Substitutions in an antibody Fv against a DUF86 protein

A helical glutamine on the target lies where the two antibody chains meet, between a heavy-chain tryptophan and light-chain leucines. The target is a DUF86 domain-containing protein from a Chloroflexota bacterium, and the binder is a 241-residue Fv. Every structure and binding effect here is inferred by computation, not observed in an experiment.

Target sequence: MMPKDDTVYLREILDCLALIEEYVAGVSYETFLRERMRRDAVIKQIENVGEAARKLSKDFRKQHFEVPWVQIIAMRHVATHEYSSLDWKVVWDTATLDIAPLKEAIQKILAQG

Starting design: VH: QVQLVQSGAEVKKPGSSVKVSCKASGGTFRDYILSWVRQAPGQGLEWMGWITPLDGSTNYAQKFQGRVIITADESSNTAYMELNSLKSEDTAVYYCAKGILPWEFYLRKPPSSDDDIWGQGTMVTVSS VL: DIVLTQTPLSLPVSLGDQASISCRSSQSVKPGYLGSNLHWYLQKPGQSPKLLIYKISNRLSGVPDRFSGSGSGTDFTLKISRVEAEDLGVYFCSQTEKPLTLTFGAGTKLELK

This is the structural model for those sequences.
């Protein structure tokens, strides 16, 4: 059984992940590098995912250790504190390689509850 | 510049416990991810676990689960590793390390030597 | 969980030789920020280990270009094109995975004949 607040944060995470997928759908890496507004939008959603994950209860995160919560929360710190030093290739790889598996994992958790 | 300074060498009897400290300076301690790694004399490296000072989350290697307790005190920028029920095979140098972790390096500039910092090591000798 | 098998365990060389050290993982290294990665460390006598190569093939700043890392999947190699005296010591491969774990290989001692 999942606390009401954790369900809210999981749905927020899903919404942010869906936006990241939308922002990079059909986009080349070269286009991503040229389009500052798109890069800023992706980074904002990465930050929002980490913030929502930070608000999840500690017991919930421990119960669902298959999700890399620590790494997800850390993305928020890097996005907000080290923005001027971001490696945009890494941001791109995060958006195109990591988001879909993470979304699937969160969807599985919500379907069980 | 990030530095990790560990507590001094200890001699312990079998069955007792040891608590090694690791004081950090530089950087934002709350954002660290600190590992504890040990090395028995003449042997290789053995990861024991890590802690995130941000919320105190830990993950322990299965070999040490139930015997190791890793904690962090943000107010003093200090992490601790406590190993219980000591045996002679626990004789080793114990390191704390702030190193390559995917989230510390992946979203920022290529890492430098400041992104791989190890404490000086703490020798723990377990003998009767 | 993950086993890293390094070969050889001892590698005697003459200065100027090329050296090659193998690391095989029981679990494939998968790219991505939230995925897994493989790294190489050097430990000189009486010193703490130092990171040499991160994310398979990237030299840490200040590491000479005679060091190169390569590989994919489960098979990884560290090469030294011309061994110098300062290169002697024990080399460890290391793998990070999710959930957040870290494994070291047993080490390869690079030593003079």
């Amino acid at each position: 059984m999942m606390p009401k607040d954790d369900t809210v944060y999981l749905r927020e995470i899903l919404d942010c992940l869906a936006l990241i997928e939308e922002y990079v759908a059909g986009v080349s890496y070269e286009t991503f590098l040229r389009e500052r507004m798109r890069r800023d939008a992706v980074i904002k959603q990465i930050e929002n995912v980490g913030e929502a994950a930070r608000k999840l209860s500690k017991d919930f995160r421990k119960q669902h250790f298959e999700v890399p919560w620590v790494q997800i929360i850390a993305m928020r710190h890097v996005a907000t504190h080290e923005y001027s030093s971001l490696d945009w290739k890494v941001v791109w790889d995060t958006a195109t390689l990591d988001i879909a598996p993470l979304k699937e994992a969160i969807q599985k958790i919500l379907a069980q509850g | 510049q990030v530095q990790l300074v560990q507590s001094g060498a200890e001699v312990k009897k079998p069955g007792s416990s040891v608590k090694v400290s690791c004081k950090a300076s530089g950087g934002t301690f709350r954002d660290y991810i600190l590992s504890w790694v040990r090395q028995a004399p003449g042997q290789g490296l053995e990861w024991m676990g890590w802690i995130t000072p941000l919320d105190g989350s830990t993950n322990y290697a299965q070999k040490f689960q139930g015997r190791v307790i890793i904690t962090a005190d943000e107010s003093s920028n200090t992490a601790y590793m406590e190993l219980n029920s000591l045996k002679s095979e626990d004789t080793a140098v114990y390191y704390c390390a702030k190193g390559i972790l995917p989230w510390e390096f992946y979203l920022r500039k290529p890492p430098s030597s400041d992104d791989d910092i190890w404490g000086q090591g703490t020798m723990v000798t377990v003998s009767s | 969980d993950i086993v890293l098998t390094q070969t050889p365990l001892s590698l005697p060389v003459s200065l100027g030789d090329q050296a090659s050290i193998s690391c095989r993982s029981s679990q494939s290294v998968k790219p991505g920020y939230l995925g897994s990665n493989l790294h190489w460390y050097l430990q000189k006598p009486g010193q703490s280990p130092k990171l040499l190569i991160y994310k398979i093939s990237n030299r840490l700043s200040g590491v000479p270009d005679r060091f190169s890392g390569s590989g994919s999947g489960t098979d990884f190699t560290l090469k030294i094109s011309r061994v110098e005296a300062e290169d002697l010591g024990v080399y460890f491969c290391s793998q990070t995975e999710k959930p957040l774990t870290l494994t070291f290989g047993a080490g390869t001692k690079l030593e003079l004949k």

Numbering is sequential along each chain. Binder residues are always marked heavy or light, and unmarked residues belong to the target. The reference is the best design so far.

The glutamine is Q71. At the start, heavy CDR-H3 covers a hydrophobic patch formed by M75, V78, L86 and V90. Light CDR-L1 rests on P68, Q71 and M75 and hydrogen-bonds to D98, while heavy D55 in CDR-H2 forms a salt bridge with R61.

Mutant 1. Under evaluation are L to P at heavy position 107 and P to N at light position 99, and the result is predicted to bind far more tightly than the starting design. In CDR-L3, the old proline only grazes F65, whereas asparagine hydrogen-bonds to the backbone of F65 and V67 and uses its own backbone to bond with Q71. An amide plausibly suits this exposed main chain. In CDR-H3, the new proline keeps the backbone bond to D87 and most of leucine's hydrophobic contacts, exchanging M75 for V91. Heavy Y106 gains I46 and M75, though heavy R108 loses its salt bridge with E82. The credit cannot be divided, and both substitutions enter the reference.

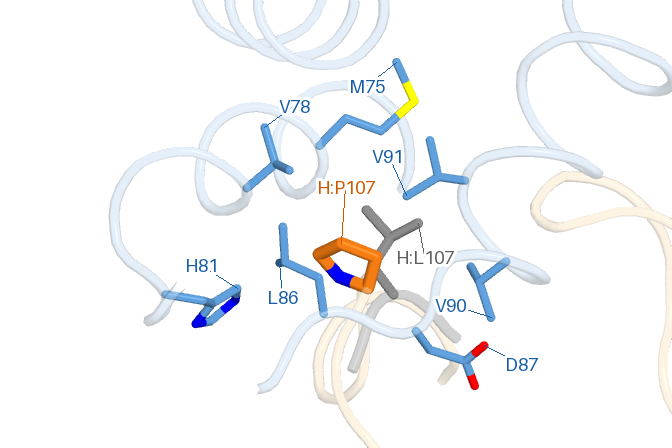
L to P at heavy position 107 near V78, L86, D87 and V90, with the old side chain gray, the new one orange and target residues blue. These views use one predicted model apiece and draw its polar contacts as dashes; some don't hold up in repeat predictions, and the text doesn't count them.

Mutant 2. This binder carries K to Y at light position 98 and N to W at light position 99, and is predicted to underperform the reference by a wide margin. In the reference, light K98 lies against E66 and P68 and bonds to the E66 backbone, next to the hydrogen bonds of light N99. The mutant cannot be placed reliably, so its contacts are unknown. Adjacent aromatic rings may be too bulky for this loop. Neither is kept.

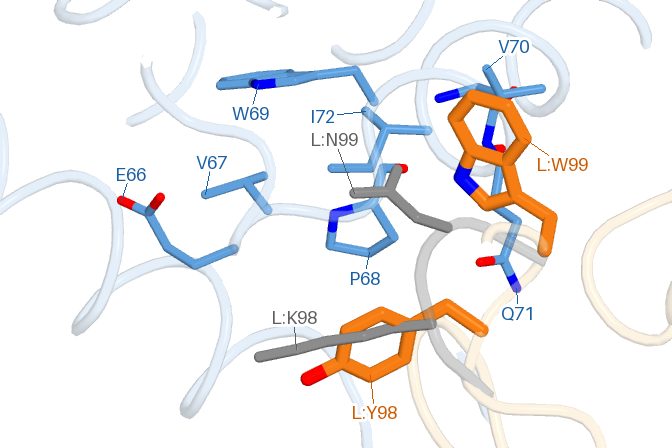
K to Y at light position 98 and N to W at light position 99, overlaid on the reference pose near E66, P68 and Q71.

Mutant 3. Applied to the reference, Y to Q at heavy position 106 and N to I at light position 99 strongly disfavor predicted binding. The tyrosine sits against I46, M75 and V90 and hydrogen-bonds to T94. No dependable pose emerges for the mutant, but chemistry suggests a cost at both sites: glutamine lacks the ring's broad nonpolar face, and the isoleucine side chain cannot form hydrogen bonds. The reference stands.

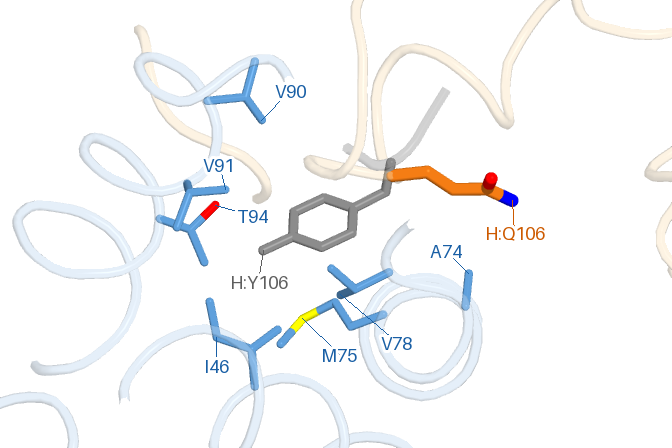
Y to Q at heavy position 106, with I46, M75, V90 and T94.

Mutant 4. The test here is K to N at heavy position 109 with Y to W at light position 33, giving a far looser predicted binder than the reference. Heavy position 109 gives up only glancing contact with S85 and D87. In CDR-L1, tryptophan still meets M75 and reaches T94, but lacks tyrosine's bonds to D98 and to the Q71 backbone. Heavy Y106 also loses I46, M75 and its bond to T94, so the larger ring may compete for the same surface. Both substitutions are dropped.

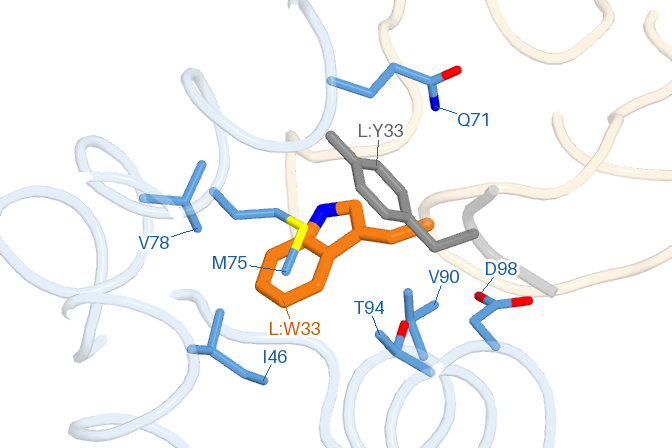
Y to W at light position 33, with Q71, M75, T94 and D98.

Mutant 5. Carrying F to L at heavy position 105 and P to K at heavy position 107, the binder outperforms the reference in predicted binding. Leucine brushes D87 and V90, where phenylalanine has no stable contact. Lysine lies against H81, away from proline's hydrophobic patch. Heavy Y106 leaves I46 and M75, covers V78, V90 and V91, and takes over the backbone bond to D87. Heavy P102 meets A74, and the heavy W103 backbone bonds to H81. The gain may come from this reseating of CDR-H3 more than from either side chain. Both substitutions join the reference.

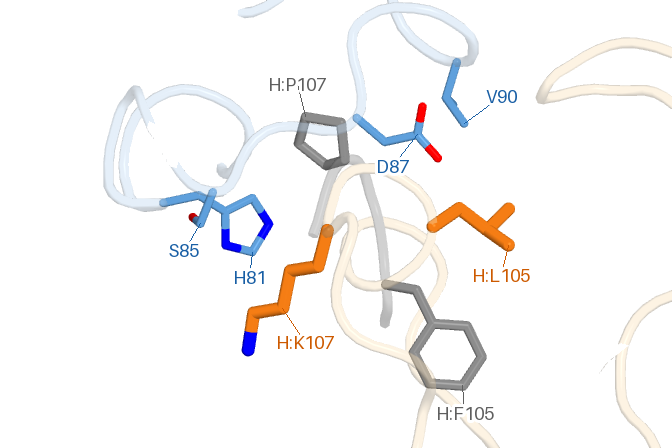
F to L at heavy position 105 and P to K at heavy position 107 near H81, D87 and V90, with the earlier binder overlaid on the new pose.

Mutant 6. Introduced into this reference, L to S at heavy position 54 and N to D at light position 99 are computed to disfavor binding. The CDR-H2 leucine only skims I73 and R76, and serine makes no lasting contact. Aspartate loses asparagine's bonds to F65 and Q71 and its contact with P68. Although similar in shape, its side chain cannot donate a hydrogen bond to a backbone carbonyl, which may explain the decline. The salt bridge from heavy D31 to R76 also disappears. The reference is unchanged.

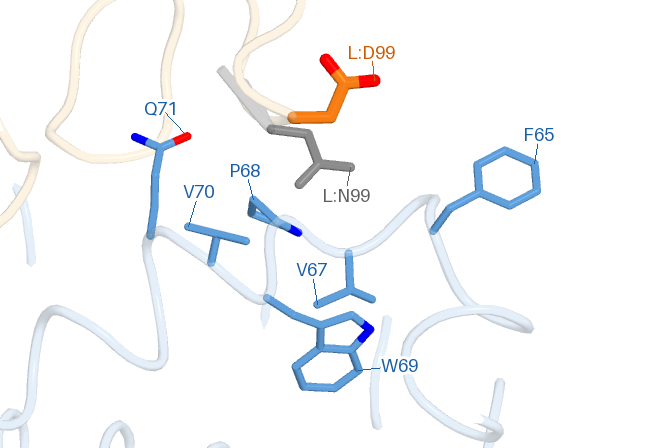
N to D at light position 99, with F65, V67, P68 and Q71.

Mutant 7. Evaluated next are Y to K at heavy position 106 and G to P at light position 32, and the mutant is expected to bind far more loosely than the reference. Lysine retains V90 but loses V78, V91 and the bonds to D87 and T94. A flexible, charged chain probably fills this patch poorly. Proline removes glycine's faint contacts around L97 and may constrain CDR-L1. The pose shifts, and heavy W103 and heavy K107 lose their interactions with H81. Neither change is retained.

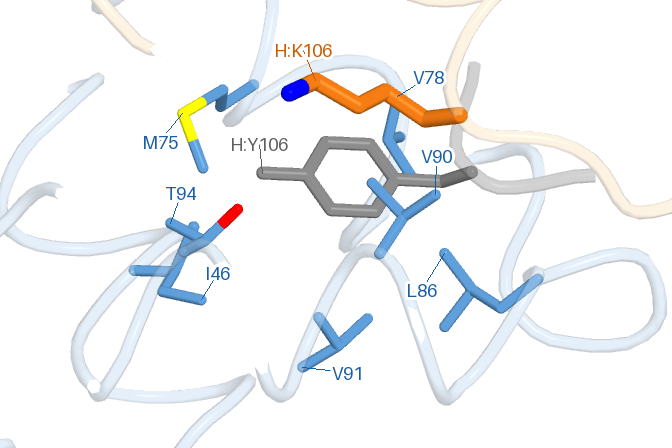
Y to K at heavy position 106, with V78, V90, V91 and T94.

Mutant 8. With Y to R at heavy position 106 and Y to N at light position 33, the binder falls far short of the reference in modelled binding. Arginine leaves the valines for H81. Asparagine finds hydrogen bonds to T94 and the V90 backbone but gives up Q71 and M75. The new polar contacts apparently do not make up for the lost aromatic packing, and heavy P102 and heavy W103 lose contacts too. The pair is discarded.

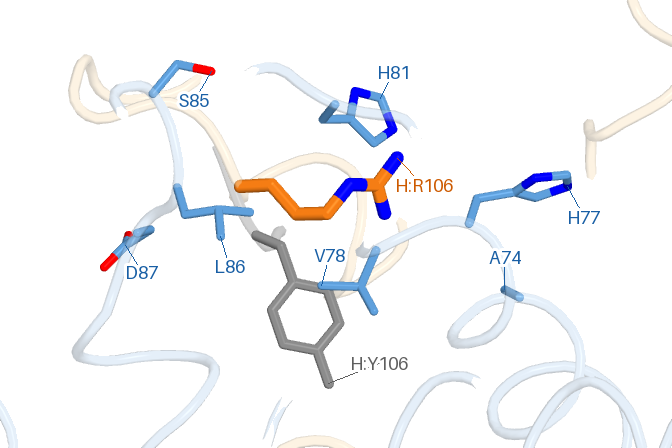
Y to R at heavy position 106, with H77, V78, H81 and D87.

Mutant 9. Made in the reference, S to R at heavy position 57 and N to S at light position 99 disfavor computed binding. Heavy S57 lies at the fringe of K58 and R61, and arginine there brings a positive charge close to R61. Heavy D55 loses its links to both residues, which is consistent with repulsion disturbing CDR-H2. Light S99 holds no stable contact and may be too short to reach the F65 backbone. The reference stays.

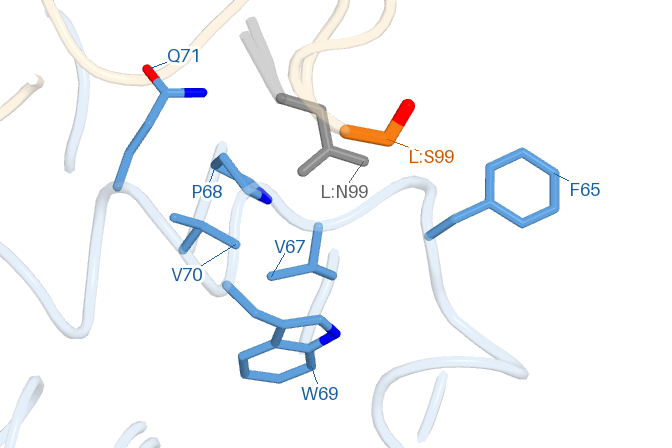
N to S at light position 99, with F65, P68 and Q71.

Mutant 10. Under test are K to L at heavy position 107 and N to P at light position 99, which yield a much weaker predicted binder than the reference. Both restore starting residues. Leucine returns to M75, V78 and V90, but the pose moves, heavy P102 loses A74, and heavy W103 loses H77 and its bond to H81. Proline again only grazes F65. Hydrophobic contact at heavy position 107 seems insufficient to offset these losses, and neither reversion is kept.

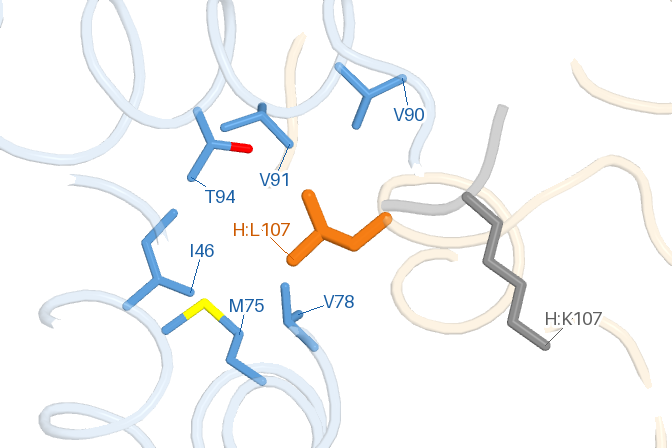
K to L at heavy position 107 near M75, V78, V90 and V91, with the earlier binder overlaid on the new pose.

Mutant 11. This version bears E to I at heavy position 104 and K to R at heavy position 107, and is predicted to underperform the reference greatly. Isoleucine loses glutamate's marginal contact with H81. Arginine keeps lysine's charge but leaves H81, only skirting E82, S85 and D87. The heavy W103 bond to H81 and the heavy D31 salt bridge also go. A weaker hold around H81 is a plausible cause, though either substitution could be responsible. Both are set aside.

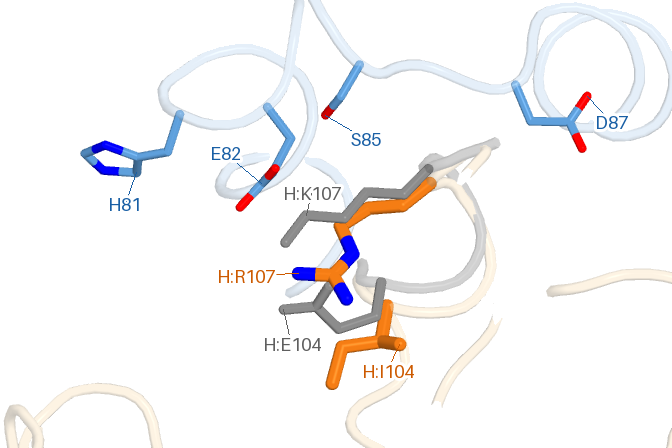
E to I at heavy position 104 and K to R at heavy position 107, with H81, E82, S85 and D87.

Mutant 12. Applied together, D to W at heavy position 55 and L to M at heavy position 105 are predicted to weaken binding relative to the reference. Tryptophan keeps the backbone bond to K58 and exchanges the R61 salt bridge for contact with V70, I73 and A74. Methionine, like leucine, stays peripheral. The added nonpolar contact seems not to repay the lost charge pairs at R61 and R76 and the lost contacts with H81. The reference holds.

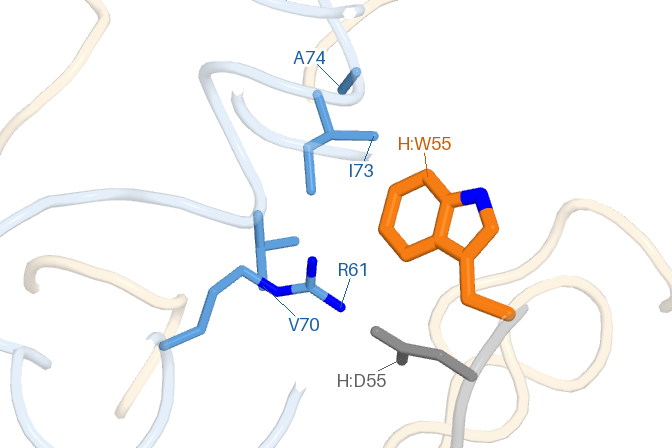
D to W at heavy position 55, with R61, V70, I73 and A74.

Mutant 13. The substitutions assessed are S to I at heavy position 57 and L to H at heavy position 105, and the result is predicted to bind about as tightly as the reference. Isoleucine settles against K62 and F65, where serine has only slight contact with K58 and R61, and heavy N59 also reaches F65. Histidine remains at the edge of V90. The contacts do not explain why the extra packing brings no gain. The reference is retained.

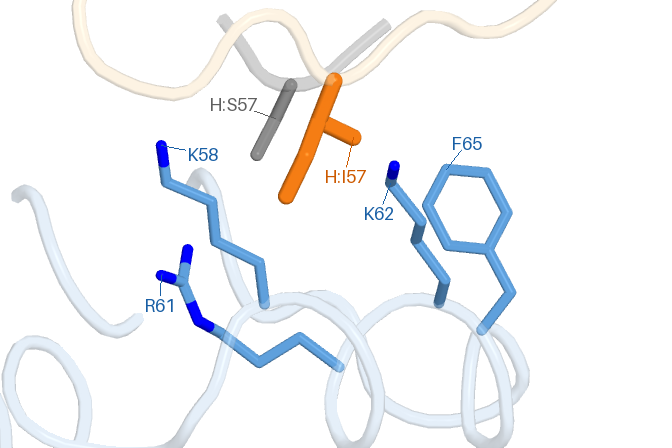
S to I at heavy position 57, with K58, R61, K62 and F65.

Mutant 14. A binder carrying D to G at heavy position 55 and Y to K at heavy position 106 trails the reference badly in predicted binding. Its placement is too uncertain for contacts to be read. Glycine removes the carboxylate that pairs with R61, and lysine replaces the ring covering V78, V90 and V91, so separate anchors are probably weakened at once. Neither is carried forward.

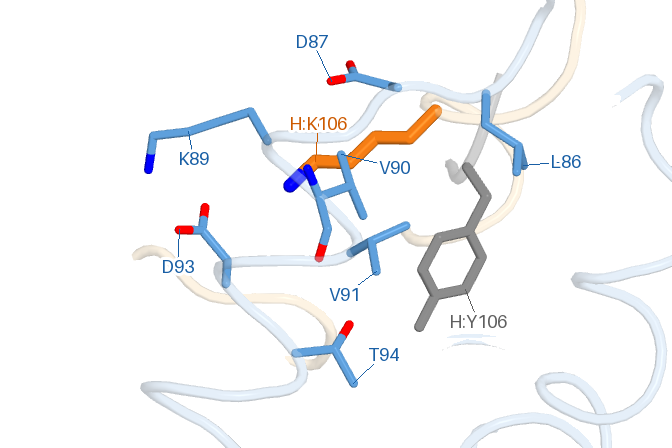
Y to K at heavy position 106, overlaid on the reference pose near D87, V90, V91 and T94.

The best design overall is mutant 5, which has a confidently modelled interface and is predicted to bind far better than the start. Its net substitutions are F to L at heavy position 105, L to K at heavy position 107 and P to N at light position 99.

Final design: VH: QVQLVQSGAEVKKPGSSVKVSCKASGGTFRDYILSWVRQAPGQGLEWMGWITPLDGSTNYAQKFQGRVIITADESSNTAYMELNSLKSEDTAVYYCAKGILPWELYKRKPPSSDDDIWGQGTMVTVSS VL: DIVLTQTPLSLPVSLGDQASISCRSSQSVKPGYLGSNLHWYLQKPGQSPKLLIYKISNRLSGVPDRFSGSGSGTDFTLKISRVEAEDLGVYFCSQTEKNLTLTFGAGTKLELK

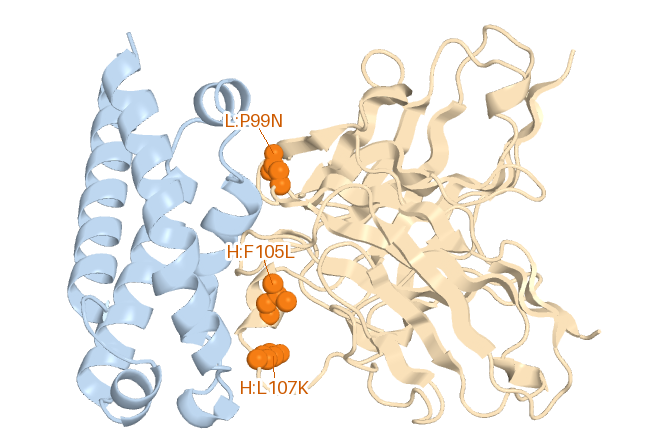
The whole final complex, with the target pale blue, the binder pale orange and side chains that differ from the start as orange spheres.

Because substitutions come in pairs, preferences at single positions remain inferences. The predictions favor tyrosine at heavy position 106, covering V78, V90 and V91 while bonding to T94, and at light position 33, against Q71 and M75. They favor a small amide donor, asparagine, at light position 99 for the backbone around F65. Aspartate at heavy position 55 complements R61, and heavy D31 pairs with R76. Lysine suits heavy position 107 alongside heavy L105, in a loop arrangement where heavy W103 also engages H81. Heavy positions 57 and 105 appear more tolerant, accepting isoleucine and histidine together.

The predictions argue against glutamine or positive residues at heavy position 106, bulky aromatics at light positions 98 and 99, and positive charge beside R61. They also discourage adding hydrophobic contact at the expense of established hydrogen bonds and salt bridges.